Fitting an antibody to the strands and loops of a DUF538 protein

How do you bind a surface where greasy side chains, acidic groups and exposed backbone lie close together? Covering the hydrophobic parts is favorable, but any polar group buried along the way needs a partner to replace the water it loses. That is the problem posed by this site on a DUF538 domain-containing protein from rosids. The structures and binding outcomes here are all computed, with no affinity measurements behind them.

Target: MQKAAAAKRLLTKELKSKAEVYHGDKVCREKFCLLLAEKGLPEGLLRIENIEEYGYVKEIGFVWLKLEKKKEHRFDNIVVCYDSIVTAYVEPNKIKNLTGVKAKEFLVWFTLNEICVRSPPEGSIITFKSFVGLSMSFPFSFFKPT

Starting antibody Fv: VH: QVQLQESGAEVMKPGASVKISCKATGYSSGGLGMEWMKQRPGGGLEYIGEIAPLQGVTYYNEKFKGKATFTADTSSNTAYMQLSSLTSEDSAVYYCARLHSGYGYWGQGTTLTVSS VL: DIELTQSPATLSVTPGDSVSLSCRASQSVRYSLHWYQQKSHEPPRLLIKYISYRESGIPSRFSGSGSGTDFTLSINSVETEDFGMYFCGQGRQPPRTFGGGTKLEIK

Co-folded model of the target and the binder:
């Protein structure tokens, strides 16, 4: 109840009036994937289907996704779970203040707050960070089709 | 900075039970998952299983079901493994470890000797 | 269970030699293959994670390669502190499993 109300406040009329807003899965997916690519983030990072709405406030980098329902996707040995409302701020190689996303490995799960990409010589690495200061690092290739 | 400290070496008689502790320090949060491994002298590593205290679940390798029991105290960042009905086959070094998500933290090992 | 088979069981070398250690999986582990070093009376130490990513503080003479089921740890110009046991381990699925190890010893 309180989290749904808080998410609703973040998507106020004023914020939406400043945003590029798209509706329908095809358009939302195309525009969101373009943003990820532009920012150096893997297009497959958030494998989300049946996207109802995507909003982007370019001035501050704020994005939101409204999904039909909660979703899950497996990336190798990691399962990423998405709530019906996902919000974040997107920067080059980074997603900050992420809400609505969890990651699970075997039995253990974490609520994610940040995702960042680094590109050392041996290959790009994606790091997932939780609210409690834990981080998980994976090869960029985890998030590509095999 | 992250350390896993296990309880000290144990010498036990066949048929007894023993409880090995593993305290995590250098973490800011409790309830982190913990994995357990067995290594016999000159042998390889065997995965016993794991506990995920925040999720309230455990996993046991089939080979160790009925032998090992995991518990945890999240307030003290301590995980426990109890080994029951000890035999000489249980003589080994036991490690707690945090290996998920590219981590490589291991306890110092607890040597268990079971002899009559 | 995913079985990991390491070869050879023992490598006897002189400091300065370059060596390769093999690890083969009974089924694909995709990227979840890691390498550990273990010296006498010590716990294992993570060297390489996810096939080829060196852990912080690990010398560049260690490198990992491979894919799917066939993996190699390479040590370029072995140093005296490198002698000990080397294990591969998989994190693809439970139960986590390890290879039998390769002992690197001085000739």
């Amino acid at each position: 109840m309180q989290k749904a109300a808080a998410a609703k406040r973040l998507l106020t009329k004023e914020l939406k009036s400043k945003a590029e807003v798209y509706h329908g899965d095809k358009v939302c997916r195309e525009k969101f994937c373009l943003l990820l690519a532009e920012k150096g983030l893997p297009e497959g990072l958030l494998r989300i289907e049946n996207i109802e709405e995507y909003g982007y406030v370019k001035e501050i980098g704020f994005v939101w996704l409204k999904l039909e329902k909660k979703k899950e996707h497996r990336f190798d040995n990691i399962v990423v779970c998405y709530d019906s409302i996902v919000t974040a701020y997107v920067e080059p190689n980074k997603i900050k203040n992420l809400t609505g996303v969890k990651a699970k490995e075997f039995l253990v799960w974490f609520t994610l707050n940040e995702i960042c990409v680094r590109s050392p010589p041996e290959g790009s690495i994606i790091t997932f960070k939780s609210f409690v200061g834990l981080s998980m690092s994976f090869p960029f290739s985890f998030f590509k089709p095999t | 900075q992250v350390q896993l400290q296990e309880s000290g070496a144990e010498v036990m008689k066949p048929g007894a039970s023993v409880k090995i502790s593993c305290k995590a320090t250098g973490y800011s949060s409790g309830g982190l998952g913990m994995e357990w491994m067995k290594q016999r002298p000159g042998g390889g590593l065997e995965y016993i299983g794991e506990i995920a205290p925040l999720q309230g679940v455990t996993y046991y390798n089939e080979k160790f079901k009925g032998k090992a029991t995991f518990t945890a105290d999240t307030s003290s960042n301590t995980a426990y493994m109890q080994l029951s009905s000890l035999t000489s086959e249980d003589s080994a070094v036991y490690y707690c470890a945090r290996l998920h998500s590219g981590y490589g933290y291991w306890g110092q090992g607890t040597t268990l000797t079971v002899s009559s | 269970d995913i079985e990991l088979t390491q070869s050879p069981a023992t490598l006897s070398v002189t400091p300065g030699d370059s060596v390769s250690l093999s690890c083969r999986a009974s089924q694909s582990v995709r990227y979840s293959l890691h390498w550990y070093q273990q010296k006498s009376h010590e716990p294992p130490r993570l060297l390489i994670k996810y096939i080829s990513y060196r852990e912080s503080g690990i010398p560049s003479r260690f490198s990992g390669s491979g894919s799917g089921t066939d993996f190699t740890l390479s040590i370029n110009s072995v140093e005296t502190e490198d002698f000990g046991m080397y294990f591969c381990g998989q994190g693809r699925q439970p139960p986590r499993t390890f290879g039998g190890g390769t002992k690197l010893e001085i000739k």

Numbering runs sequentially along each chain and follows no antibody scheme. Binder residues carry VH or VL, and residues without a chain label are the target's. Each variant is built on the template, meaning the best design so far.

1. VH E50H changes a CDR-H2 glutamate that rests against F106 and L107 in a target loop. The variant is predicted to underperform the template, which stays as it is. The histidine keeps F106 and hydrogen-bonds to its backbone, but loses L107. The new bond may not repay the lost packing.

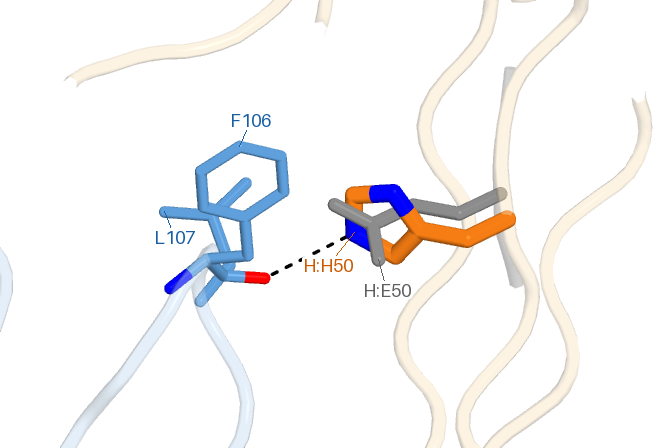
VH E50H beside target F106 and L107, with the old side chain gray, the new one orange and the target's residues blue. In every panel, a dashed line is a polar contact in that particular model; the description keeps to bonds found in a majority of the models.

2. VH L54R/Q55E and VL Y53L come together. VH L54 has no lasting contact, and VH Q55 lies against V108 and W109. VL Y53 covers E122, G123, I125 and P139 and hydrogen-bonds to the S124 backbone. Carrying these changes, the antibody is predicted to be a stronger binder, and it becomes the template. VH R54 and VH E55 both hydrogen-bond to the W109 backbone, while VL L53 settles onto I125, S137, F138 and P139. Pairing exposed backbone and putting leucine on a largely nonpolar patch could each help, but their shares cannot be separated.

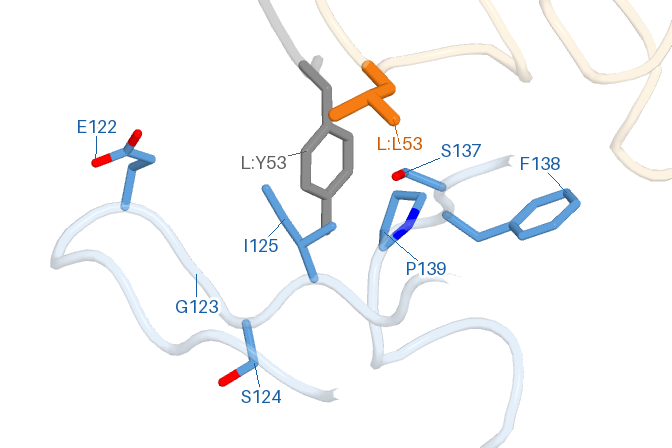
VL Y53L with target residues E122 to I125 and S137 to P139.

3. Next are VH S29F/R98G and VL Y31F. The two VH residues only graze V132 and L134, respectively. VL Y31 packs against F75, D76 and F142, and its backbone hydrogen-bonds to D76. The set is predicted to be roughly neutral for affinity and is not kept. Neither new VH residue holds a contact, and VL F31 retains only F142. A new hydrogen bond from VH H100 to E105 may offset the losses.

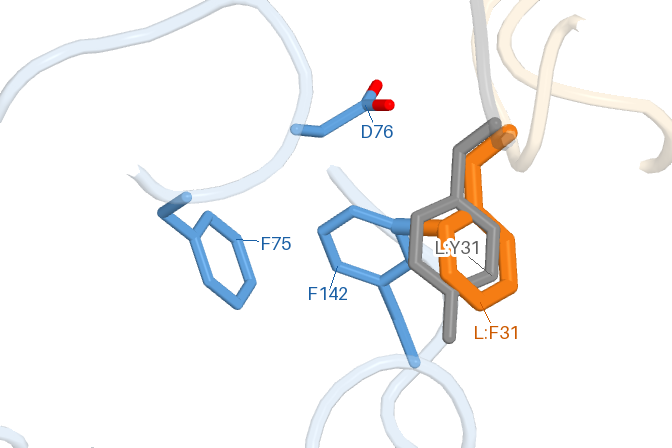
VL Y31F near target F75, D76 and F142.

4. VH S29F/E55D and VL Y50D alter the serine that brushes V132, the glutamate bonded to the W109 backbone and a tyrosine lying on F138. With these built in, the target is expected to find the antibody a far looser partner, so the template stands. The pose shifts, both bonds to W109 disappear, and VL D50 merely skims S137. Aspartate may be too short at VH 55, and it is probably a poor substitute for an aromatic ring against F138.

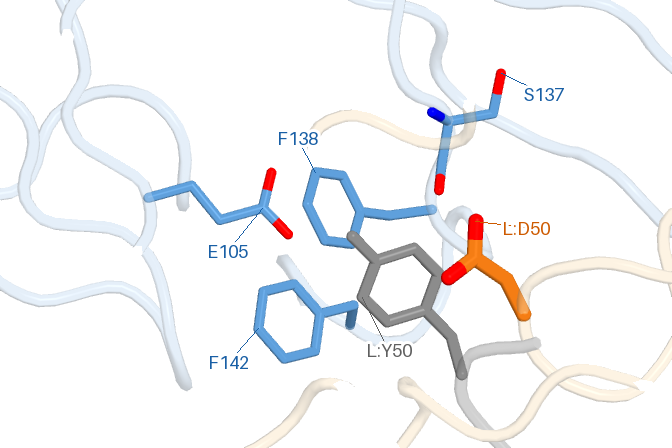
VL Y50D among target E105, S137, F138 and F142.

5. VH H100K/Y103T and VL S32R change residues in CDR-H3 and CDR-L1. VH H100 contacts E105 and V108, VH Y103 covers L134 and bonds to the S135 backbone, and VL S32 hydrogen-bonds to D76 and N77. In the prediction, this variant falls far short of the template and is dropped. The model cannot place the antibody with confidence, so there are no new contacts to read. Positive charges near acids look attractive, but these long side chains may not fit, and threonine lacks tyrosine's reach.

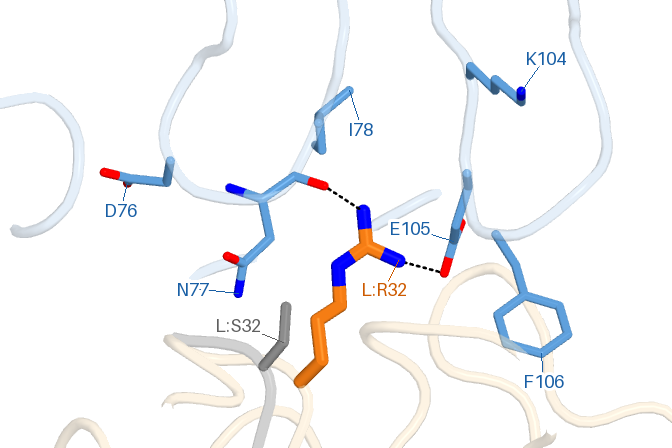
VL S32R with target D76 to I78 and K104 to F106.

6. VH G30D and VL V29L/Y31E replace a glycine with no regular contact, a valine just brushing D76, and the tyrosine spanning F75, D76 and F142. The result is probably a weaker binder, by prediction, and is set aside. The first two positions gain nothing. VL E31 keeps F142 and hydrogen-bonds to S141, but loses F75 and D76. Repulsion between the new carboxylate and D76 is a plausible cause, though the change is not tested alone.

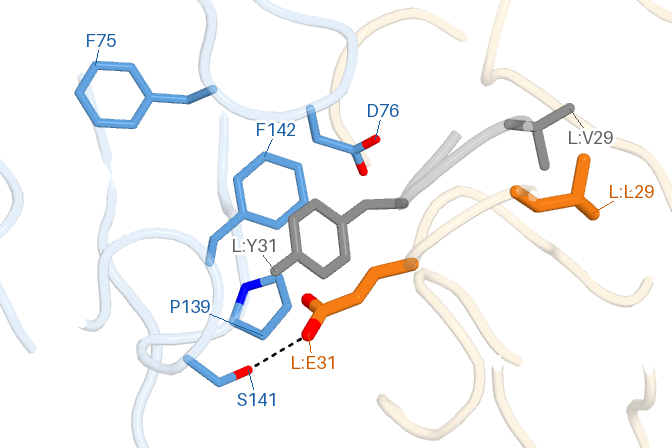
VL V29L/Y31E with target F75, D76, P139, S141 and F142.

7. In VH G33P/S101A and VL R30L, the outgoing glycine and arginine make only glancing contact with V108 and D76, respectively. VH S101 sits against M136 and bonds to E105 through both backbone and side chain. These substitutions leave predicted affinity about where it was and are not carried forward. VH P33 now packs against V108 and VL L30 against D76, while VH A101 keeps M136 and the backbone bond. The added packing, and a new bond from VH H100 to E105, may compensate for the missing hydroxyl.

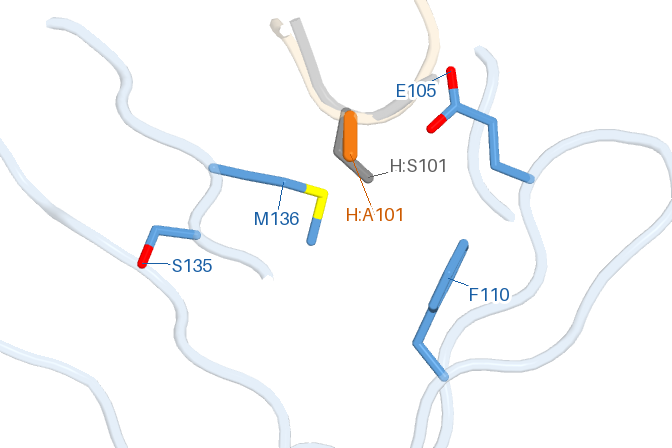
VH S101A with target E105, F110, S135 and M136.

8. VH G31L and VL Y31H/R92L involve a glycine with no stable contact, the tyrosine on F75, D76 and F142, and an arginine that salt-bridges D76 and bonds to its backbone. The target is predicted to find this antibody a tighter partner, making it the new template. VL H31 adds a side-chain hydrogen bond to D76 while keeping the backbone bond and F142. VL L92 simply packs against D76, and VH L31 has no firm contact. Histidine may suit a spot between an acid and an aromatic ring, although no single change can be credited. The set can evidently afford to lose the salt bridge.

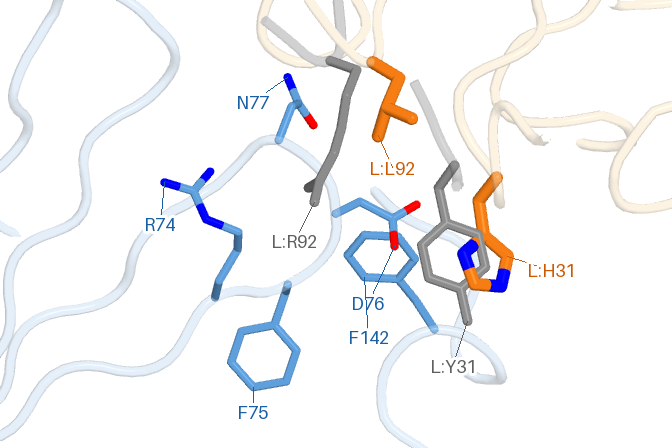
VL Y31H/R92L with target R74 to N77 and F142.

9. VH V57A trims a CDR-H2 valine that leans on L107. Its predicted binding matches the template's, and valine stays. Alanine still reaches L107, suggesting that one methyl group is enough here.

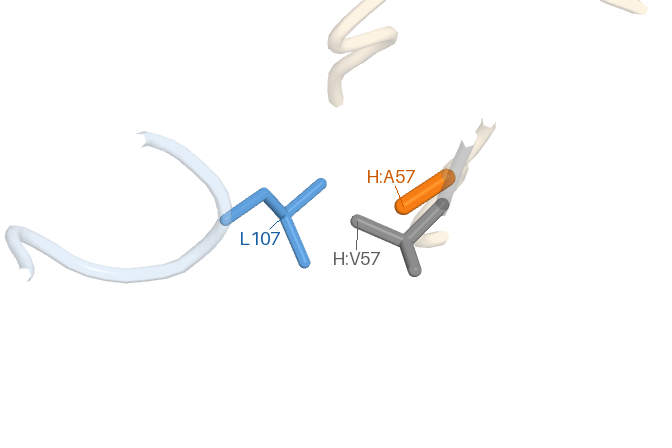
VH V57A next to target L107.

10. VH S29I replaces a CDR-H1 serine that, in the current template, packs against V132. Carrying it, the antibody is predicted to bind more strongly, and it takes over as the template. The isoleucine itself makes no sustained target contact. Instead, VH L31 reaches V132, VH R98 forms a salt bridge with E105, and VL L53 regains S137. The effect looks indirect, perhaps a reseating of the loop. Hydrophobicity alone may not explain it, since neither set containing phenylalanine here improved.

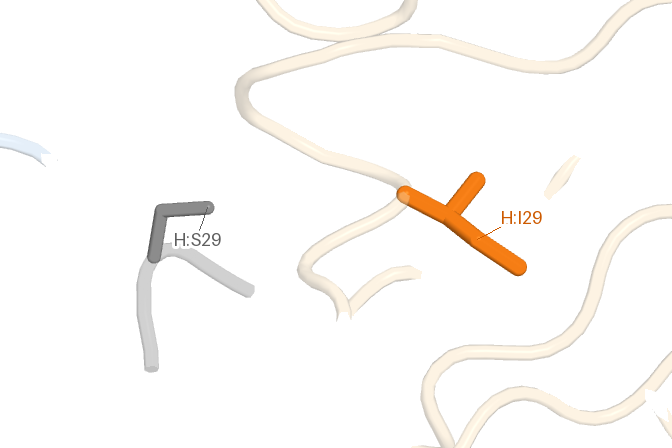
VH S29I, with the old binder laid onto the new pose and no target residue near enough to draw.

11. VH E50V and VL L53I/G91L change the glutamate on F106 and L107, the leucine on I125, S137, F138 and P139, and a glycine at the fringe of N77. The set sharply reduces predicted affinity and is discarded. VH V50 loses L107, VL I53 loses S137, and VL L91 gains nothing for its bulk. The VH R98 salt bridge and the VH L31 contact with V132 also go. Losing L107 echoes the histidine variant at VH 50, but any of the three changes could contribute.

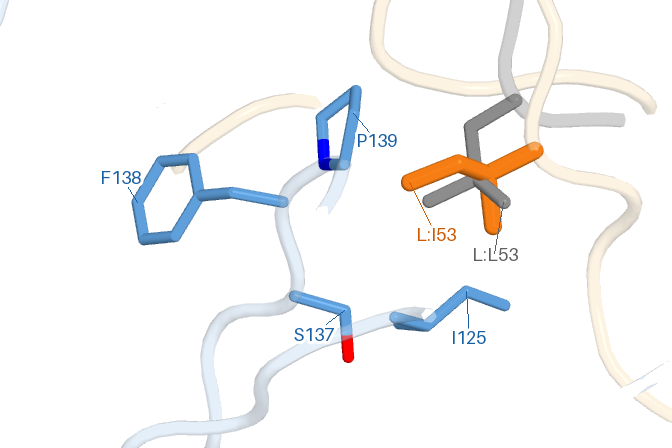
VL L53I against target I125, S137, F138 and P139.

12. VH V57A returns, shortening the valine on L107 in a template that now carries VH I29. The target is expected to find the antibody an essentially unchanged partner, and valine is again retained. Alanine keeps the L107 contact, so the tolerance holds in both backgrounds.

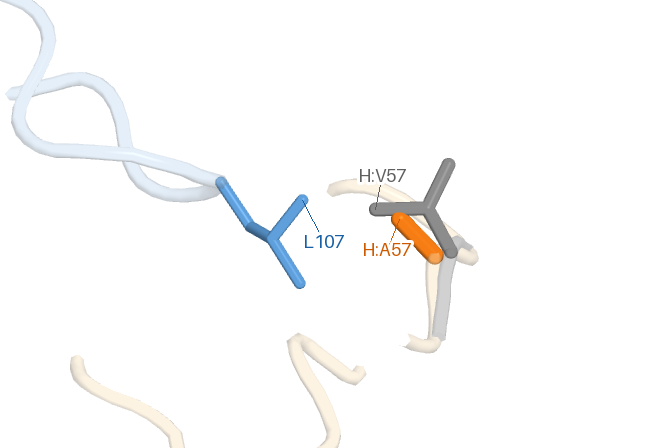
VH V57A and its target neighbor L107.

13. VL L53I now appears alone, at the leucine covering I125, S137, F138 and P139. It is predicted to bind less well than the template, so leucine remains. Isoleucine holds three of those neighbors but again loses S137. The two side chains are isomers, which points to shape: branching nearer the backbone probably fits this patch less well.

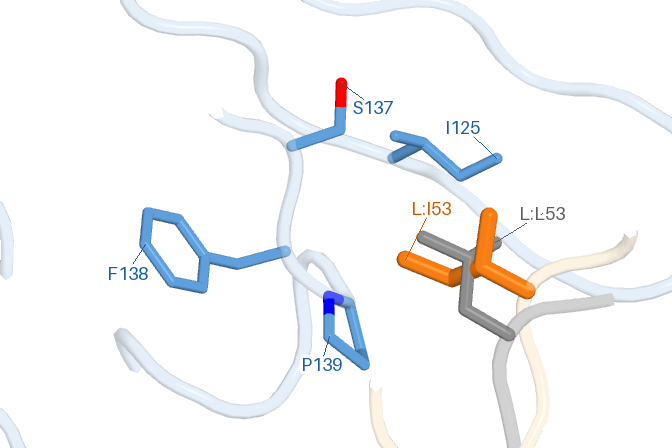
VL L53I with target I125 and S137 to P139.

14. VH L32S/V57A and VL P94A shrink residues that sit on L134, L107 and F106, respectively. This is likely a weaker binder in the model, and it is not adopted. All three contacts persist, but the VH R98 salt bridge to E105 disappears. Since VH V57A is neutral alone, suspicion falls on the other two. Serine, in particular, offers little nonpolar surface to L134.

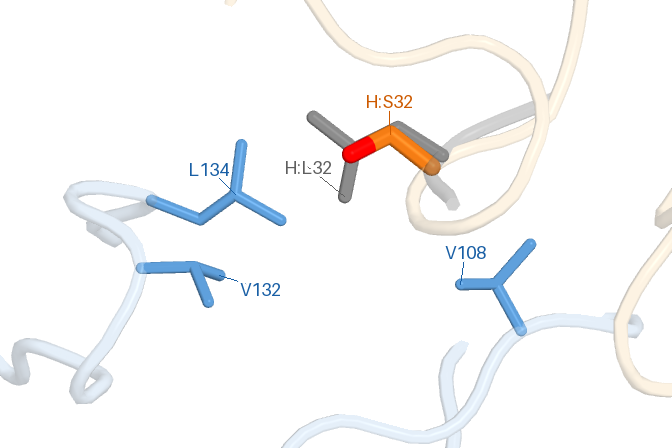
VH L32S near target V108, V132 and L134.

15. VH G33A/M34L and VL P94A change two CDR-H1 residues with no consistent target contact, plus the proline on F106. The set is predicted to have little effect on affinity, and the template is kept. VH A33 just reaches V108, VH L34 makes no contact, and VL A94 stays on F106. Both VL P94A and loss of the VH R98 salt bridge recur here without evident cost, making VH L32S the likelier liability in the previous variant.

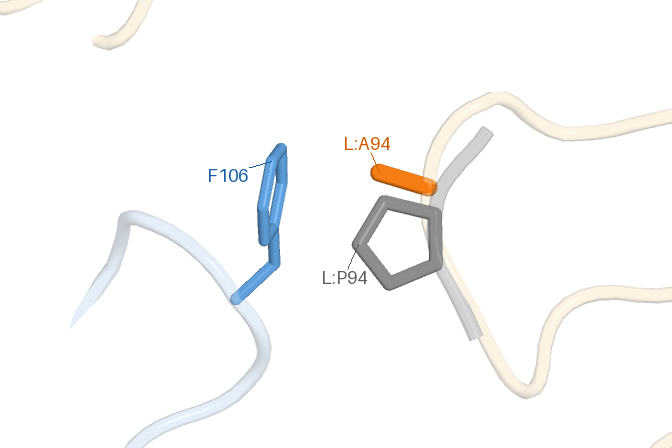
VL P94A beside target F106.

The best design overall is variant 10, which carries VH S29I/G31L/L54R/Q55E and VL Y31H/Y53L/R92L. It is predicted to bind far better than the starting antibody, with a confidently modelled interface.

Final design: VH: QVQLQESGAEVMKPGASVKISCKATGYSIGLLGMEWMKQRPGGGLEYIGEIAPREGVTYYNEKFKGKATFTADTSSNTAYMQLSSLTSEDSAVYYCARLHSGYGYWGQGTTLTVSS VL: DIELTQSPATLSVTPGDSVSLSCRASQSVRHSLHWYQQKSHEPPRLLIKYISLRESGIPSRFSGSGSGTDFTLSINSVETEDFGMYFCGQGLQPPRTFGGGTKLEIK

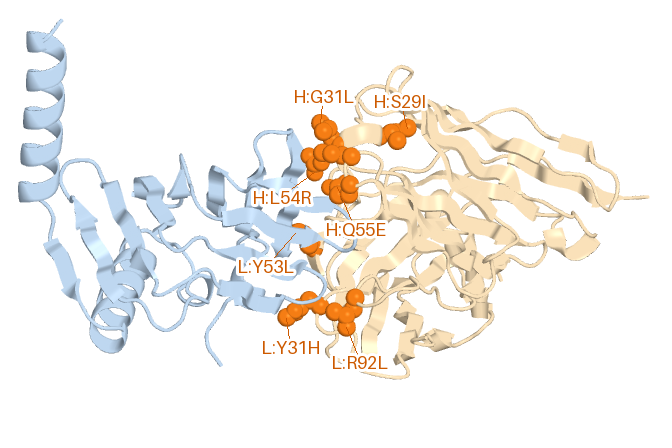
The whole final complex, with the target pale blue, the binder pale orange and side chains that differ from the start as orange spheres.

So what does this target want? The predictions favor well-shaped cover for its hydrophobic residues: leucine at VL 53 over I125 and S137 to P139, tyrosine at VL 50 on F138, and leucines at VH 31 and VH 32 on V132 and L134. Glutamate at VH 50 spans F106 and L107, while VH 57 can be as small as alanine. Isoleucine at VH 29 seems to help indirectly.

They also favor polar groups that reach a partner, though this evidence comes from combined changes. VH R54 and VH E55 bond to the W109 backbone, VH Y103 to the S135 backbone, and VL H31 to D76, with VH H100 and VH S101 meeting E105. The salt bridges from VH R98 and VL R92 appear dispensable.

The clearest things to avoid are histidine at VH 50 and isoleucine at VL 53, each predicted to weaken binding alone. With less certainty, the predictions argue against acids at VL 31 or VL 50, shorter side chains at VH 32, VH 55 or VH 103, and long positive residues at VH 100 or VL 32.